# A nanobody against a HAD family phosphatase

The nanobody covered a patch of helix and adjoining loops, with both charged and nonpolar side chains, on a HAD family phosphatase from an Acidobacteriota bacterium. All structures and binding effects described here were computed, not measured.

Target sequence, possibly a single domain: MPLSGVVFDFDGVLADSEPLHLRAFQQALAPCHITLAANDYYERYLGFDDVGVFRAVARDGRWELTEATLAELVTVKGKRFDELAKQGAALFPGAADAVRRIAGWVPVAIASGALRAEIETLLSTTGLRRHFKTVVASGDTPRSKPSPDPYARAVDLLRPFTATAGLDPDGCFVAIEDSNWGIESALAAGLRCIGIAHTYPAETLRDAHLVLPSIDRLDIEQARQACEDP

Starting nanobody: QVQLQESGGGLVQAGGSLRLSCTYSGQTDDILKFGWFRQAPGKERETVATIYASSGYTQYADAVKGRFTISRDNAKDTVYLEMNSLKPEDTAVYYCASRSWSYNPGDFDNWGQGTQVTVSS

Numbering is sequential along each chain, not by an antibody scheme. Initially, the nanobody's CDR1 and CDR3 loops met at the target's Glu184, while CDR2 lay along Leu187 and Ala188. Each design mutated the best design so far, which was replaced only by a predicted improvement.

## CDR2 and CDR3 around Pro148 and Ala188

The first design changed serine 54 to isoleucine, serine 102 to glycine and aspartate 109 to asparagine. Ser54 had grazed the target's Pro148 and Ala188, and the others had no stable contact. The variant was predicted to bind far worse and was dropped. It could not be placed reliably on the target, a result the sparse original contacts did not explain.

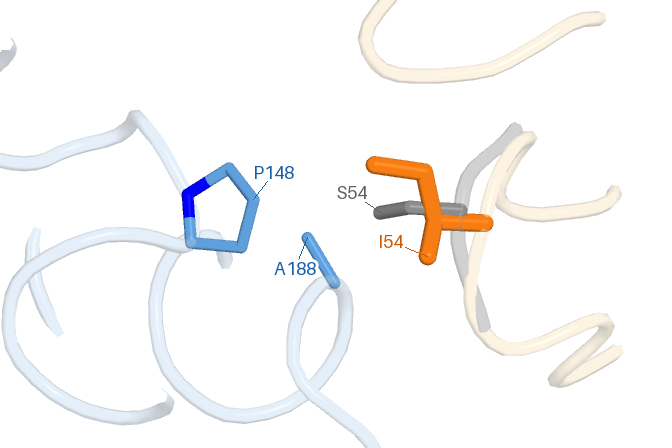
Serine 54 to isoleucine near target Pro148 and Ala188, with the old side chain gray, the new one orange and target residues blue. In every panel, a dashed line is a polar contact in that particular model; the text follows the consensus of the predictions, so the two can differ.

Tyrosine 52 to methionine was paired with tryptophan 101 to tyrosine. Tyr52 had rested against the target's Glu184, Leu187 and Ala188, and Trp101 against Arg143, Ser147 and Pro148. Against the starting design, predicted binding was much weaker. No dependable binding position emerged, perhaps because removing one ring and shrinking another left too little surface for packing.

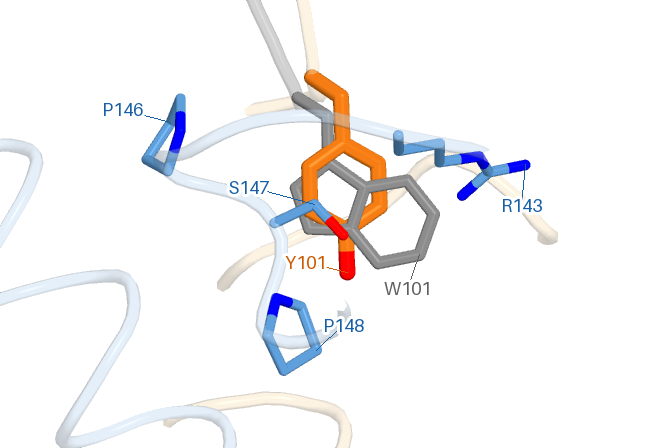
Tryptophan 101 to tyrosine, with target Arg143, Pro146, Ser147 and Pro148.

Next came serine 55 to threonine and tyrosine 57 to histidine. Ser55 had hydrogen-bonded to the backbone of the target's Leu187 and Ala188, while Tyr57 touched Leu187 and hydrogen-bonded to His209. Relative to the best design so far, the mutations weakened the modelled interaction. Thr55 lost the backbone bond to Ala188 and His57 lost His209, although the nanobody's Lys33 gained a salt bridge to Asp207. Threonine's extra methyl group may have disturbed a close fit.

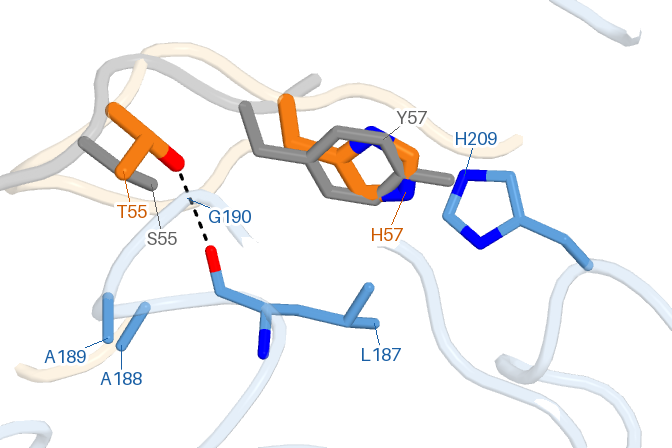
Serine 55 to threonine and tyrosine 57 to histidine, with target Leu187, Ala188 and His209.

Another design combined serine 54 to methionine, arginine 99 to lysine and serine 102 to valine. Of the original residues, only Arg99 had a firm contact, a salt bridge to the target's Glu184. Binding was predicted to worsen sharply. Met54 settled against Pro148, Lys99 kept the bridge and Val102 found no partner, so the contacts gave no clear cause.

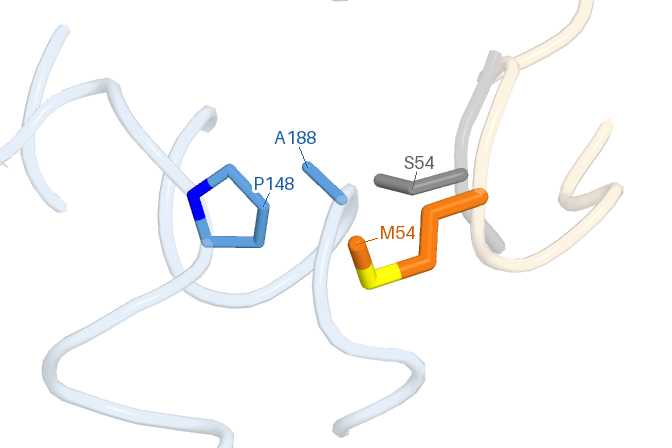
Serine 54 to methionine beside target Pro148 and Ala188.

## Contacts at Glu184 and the neighboring surface

Lysine 33 to aspartate was tested with serine 55 to glycine. Lys33 had formed a salt bridge with the target's Glu184, and Ser55 had bonded to the Leu187 and Ala188 backbone. This variant was dropped, with a large predicted loss of binding. Its placement was uncertain. Aspartate would be expected to repel Glu184, and glycine has no hydroxyl to offer the backbone.

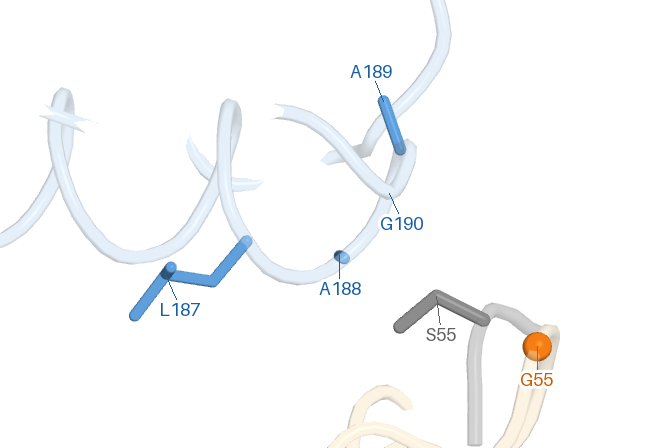
Serine 55 to glycine near target Leu187 and Ala188, with the variant superimposed on the earlier pose.

Tyrosine 52 to isoleucine and tryptophan 101 to leucine replaced the rings lying on the target's Glu184 helix and Arg143 loop, respectively. Compared with the best design so far, predicted binding was weaker. Ile52 no longer reached Glu184, Leu101 no longer reached Pro148, and the nanobody's Tyr57 traded its hydrogen bond to His209 for one to the Asp207 backbone. The smaller side chains probably covered these surfaces less completely.

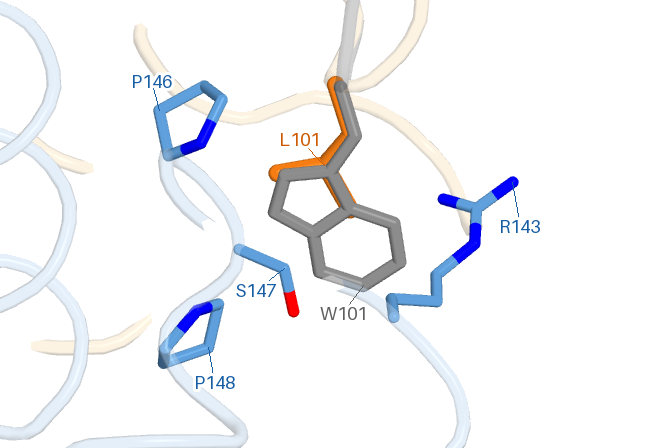
Tryptophan 101 to leucine, with target Arg143, Pro146, Ser147 and Pro148.

The following design carried arginine 99 to asparagine and serine 102 to leucine. Arg99 had paired with the target's Glu184, while Ser102 had no lasting contact. Relative to the best design so far, the computed interaction was far weaker. No reliable pose was found. Short, neutral asparagine cannot form a salt bridge, although leucine may also have contributed.

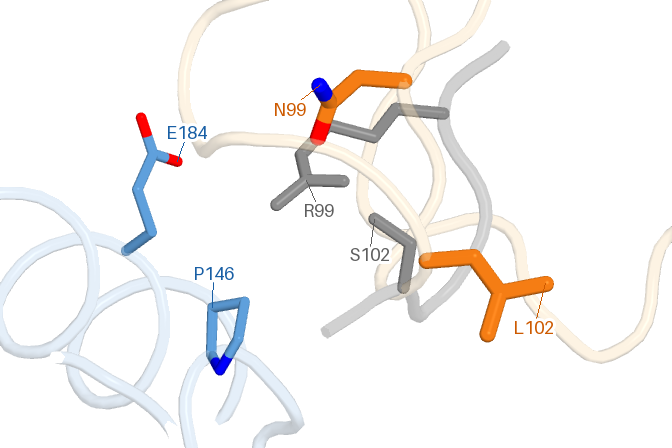
Arginine 99 to asparagine and serine 102 to leucine, with target Pro146 and Glu184.

In CDR2, serine 55 to valine, tyrosine 57 to leucine and glutamine 59 to lysine were made together. The original residues had hydrogen-bonded to the target at Leu187 and Ala188, at His209 and at Asp207, respectively. Modelled binding worsened greatly. Lys59 preserved the Asp207 contacts, but Val55 and Leu57 made only packing contacts. Lost hydrogen bonding was a plausible cause, particularly where valine left the target's backbone without a partner.

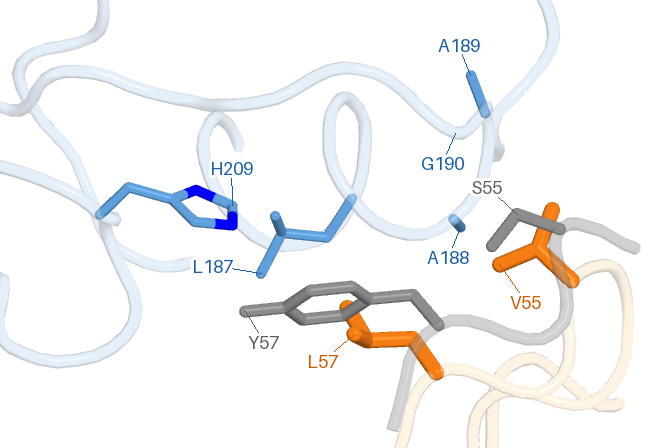
Serine 55 to valine and tyrosine 57 to leucine, with target Leu187, Ala188 and His209.

## The CDR3 tip and the center of the interface

Tyrosine 103 to asparagine was combined with asparagine 104 to proline. Tyr103 had no stable contact, and Asn104 had only brushed the target's Arg59. The variant was predicted to bind better and became the best design so far. Asn103 had no steady partner and Pro104 grazed Trp181, but the nanobody's Trp101 gained packing against Pro146. Proline restricts the backbone and may have steadied the loop, though neither mutation was tested alone.

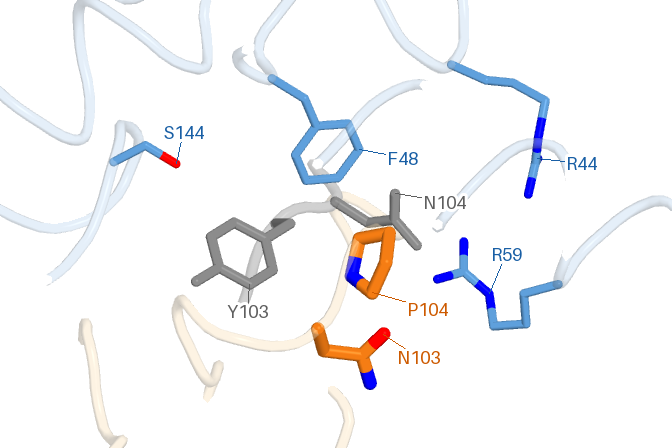
Asparagine 104 to proline and tyrosine 103 to asparagine, with target Arg44, Phe48 and Arg59.

On that background, tyrosine 52 to histidine and serine 55 to threonine altered residues that had lain against the target between Glu184 and Ala188. Against the best design so far, the prediction was for much weaker binding. The nanobody had no well-defined position. A smaller, more polar ring and a branched neighbor may both have fitted the helix poorly.

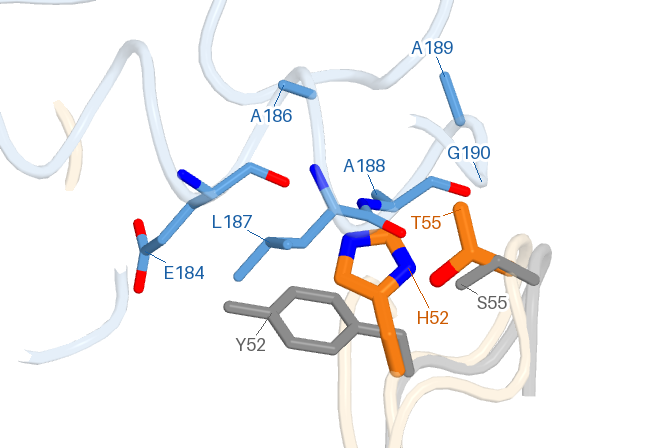
Serine 55 to threonine and tyrosine 52 to histidine near target Glu184, Leu187 and Ala188, with the variant superimposed on the earlier pose.

Leucine 32 to phenylalanine, lysine 33 to arginine and tryptophan 101 to asparagine followed. Leu32 had touched the target's Pro146 and Glu184, Lys33 had bridged to Glu184, and Trp101 had covered Arg143, Pro146 and Ser147. Relative to the best design so far, these mutations greatly weakened the predicted interaction. Phe32 additionally reached Ala188, Arg33 added a bridge to Asp207, and the nanobody's Pro105 met Glu184. Asn101 only skimmed the target, so losing the broad indole ring probably outweighed those gains.

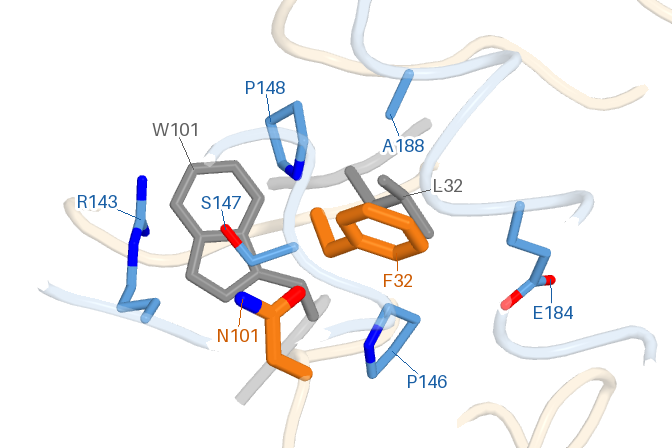
Leucine 32 to phenylalanine and tryptophan 101 to asparagine, with target Arg143, Pro146, Ser147, Glu184 and Ala188.

Serine 54 to isoleucine was then paired with proline 104 to lysine. Both original residues had made light contact with the target, Ser54 at Pro148 and Ala188, and Pro104 at Trp181. Binding was expected to worsen. Lys104 formed a salt bridge with Glu43 and leaned on Trp181, but Ile54 added nothing, and the nanobody's Ser55 lost its backbone bond to Ala188. A displaced CDR2 or a looser CDR3 could have offset the new bridge.

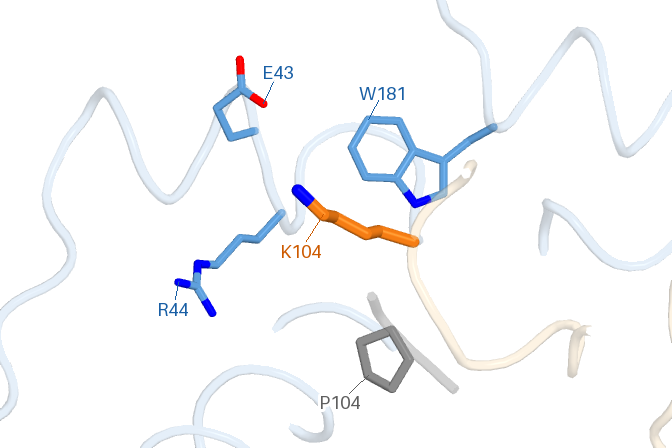
Proline 104 to lysine near target Glu43, Arg44 and Trp181, with the old binder superimposed on the new pose.

## The flanks at His209 and Arg44

Lysine 33 to leucine and tyrosine 57 to valine replaced the nanobody's Lys33, bridged to the target's Glu184, and Tyr57, which contacted Leu187 and His209. This variant was kept, as it was predicted to bind better. Leu33 had no stable contact, and Val57 touched only Leu187. Elsewhere, the nanobody's Pro104 packed against Arg44 and Trp181, and Pro105 against Glu184, while Ser55 lost a backbone bond to Ala188 and Trp101 left Pro146. A small shift favoring CDR3 may have compensated for the losses.

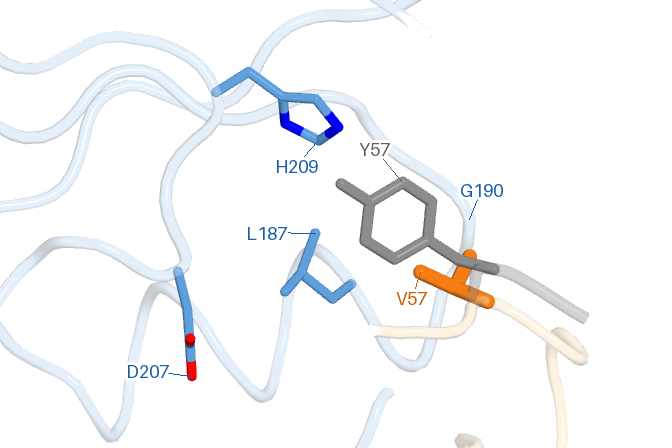
Tyrosine 57 to valine, with target Leu187, Gly190, Asp207 and His209.

Next were arginine 99 to lysine and aspartate 107 to leucine. By then Asp107 formed a salt bridge with the target's Arg44, as Arg99 did with Glu184. Compared with the best design so far, computed binding was far weaker. Lys99 kept its bridge, but Leu107 found no partner, and the nanobody's Pro104 and Pro105 lost packing at Arg44, Trp181 and Asn180. The acid may have anchored the loop, although Lys99 had also appeared in an earlier large predicted loss.

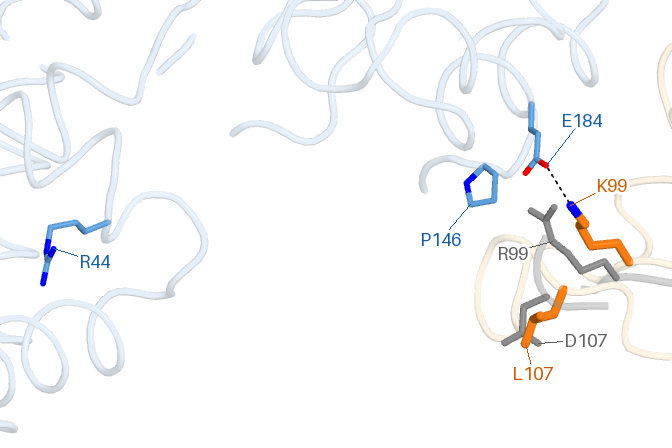
Arginine 99 to lysine and aspartate 107 to leucine, with target Arg44, Pro146 and Glu184.

## The CDR2 helix contact and the CDR3 edge

Tyrosine 52 to arginine and serine 55 to arginine replaced a ring packed against the target's helix and a serine bonded to its Leu187 and Ala188 backbone. Relative to the best design so far, the modelled interaction became much weaker. No trustworthy pose resulted. Long, charged side chains probably suited this close, partly nonpolar contact poorly.

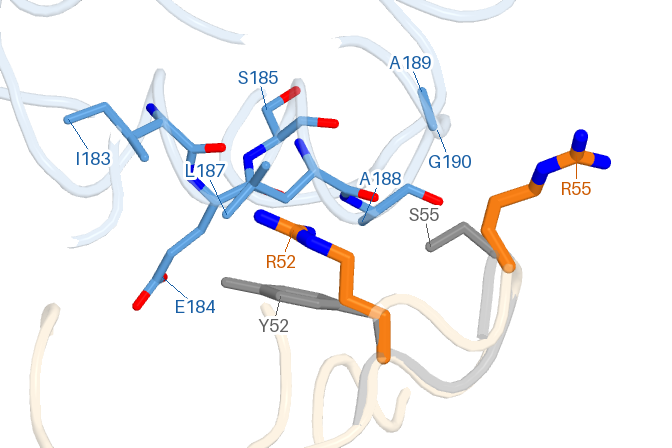
Serine 55 and tyrosine 52 each to arginine near target Glu184, Leu187 and Ala188, with the variant superimposed on the earlier pose.

A further design combined leucine 33 to lysine, asparagine 103 to isoleucine and aspartate 107 to glutamate. Leu33 had lacked a partner, Asn103 had brushed the target's Phe48, Arg59 and Pro146, and Asp107 had paired with Arg44. Predicted binding improved, and all three mutations were carried forward. Lys33 again bridged to Glu184, Glu107 held Arg44, and Ile103 grazed Phe48 and Arg59. The nanobody's Ser55 regained its backbone bond to Ala188 and Trp101 returned to Pro146, while Pro104 left Trp181 and Pro105 left Glu184. The restored central contacts plausibly helped, perhaps with the longer acid allowing both bridges to fit.

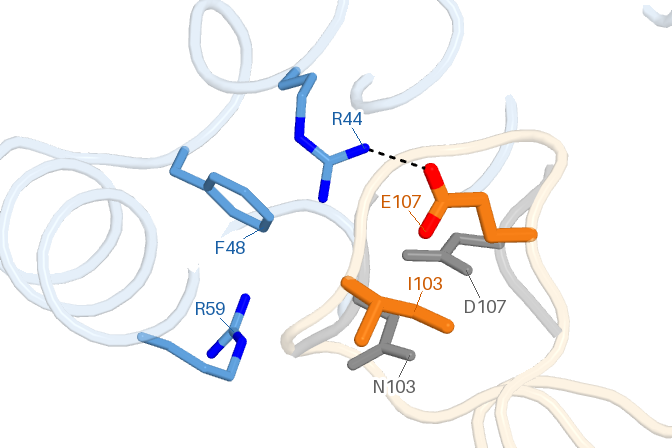
Asparagine 103 to isoleucine and aspartate 107 to glutamate, with target Arg44, Phe48 and Arg59.

Serine 54 to isoleucine was also tried with glutamate 107 to glycine. Ser54 had by now formed a hydrogen bond to the target's Ala188 backbone, and Glu107 had bridged to Arg44. The variant was predicted to bind far worse and was discarded. Both interactions disappeared, which probably explained the decline despite renewed packing of the nanobody's Pro105 against Glu184.

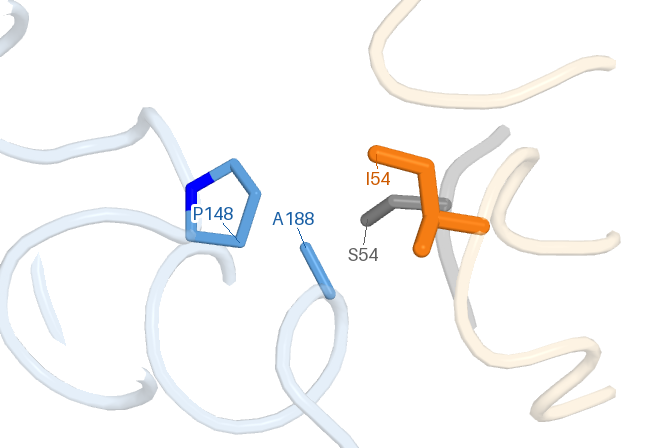
Serine 54 to isoleucine beside target Pro148 and Ala188.

## The interface as a whole

The best design overall carried tyrosine 57 to valine, tyrosine 103 to isoleucine, asparagine 104 to proline and aspartate 107 to glutamate, with Lys33 restored. It was predicted to bind far better than the starting nanobody, and its interface was modelled with confidence.

Final nanobody: QVQLQESGGGLVQAGGSLRLSCTYSGQTDDILKFGWFRQAPGKERETVATIYASSGVTQYADAVKGRFTISRDNAKDTVYLEMNSLKPEDTAVYYCASRSWSIPPGEFDNWGQGTQVTVSS

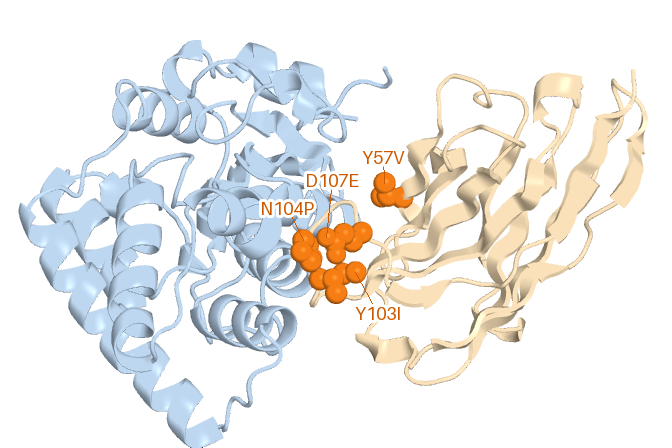
The final complex, with the target pale blue, the nanobody pale orange and side chains differing from the start as orange spheres.

Because mutations were always combined, preferences at individual positions remained inferences. The predictions favored charge complementarity, with the nanobody's Arg99 and Lys33 facing the target's Glu184 and an acid at position 107 facing Arg44. Lys33 was the more dispensable of the basic pair. They also favored large aromatic side chains, with Tyr52 on the target's Glu184, Leu187 and Ala188, and Trp101 on Arg143, Pro146 and Ser147.

Small hydroxyl side chains, the nanobody's Ser54 and Ser55, suited the target's backbone at Leu187 and Ala188. Pro104 and Pro105 supplied compact packing against the target's Arg44, Asn180 and Trp181. The nanobody's Leu32 and Gln59 added contacts with Pro146 and Asp207, respectively, whereas positions 57 and 103 did not need aromatic rings.

The predictions argued against shrinking Trp101, removing the charge at position 107, or replacing Tyr52, Arg99 or the serines at 54, 55 and 102. They favored preserving this close fit over adding salt bridges at its expense.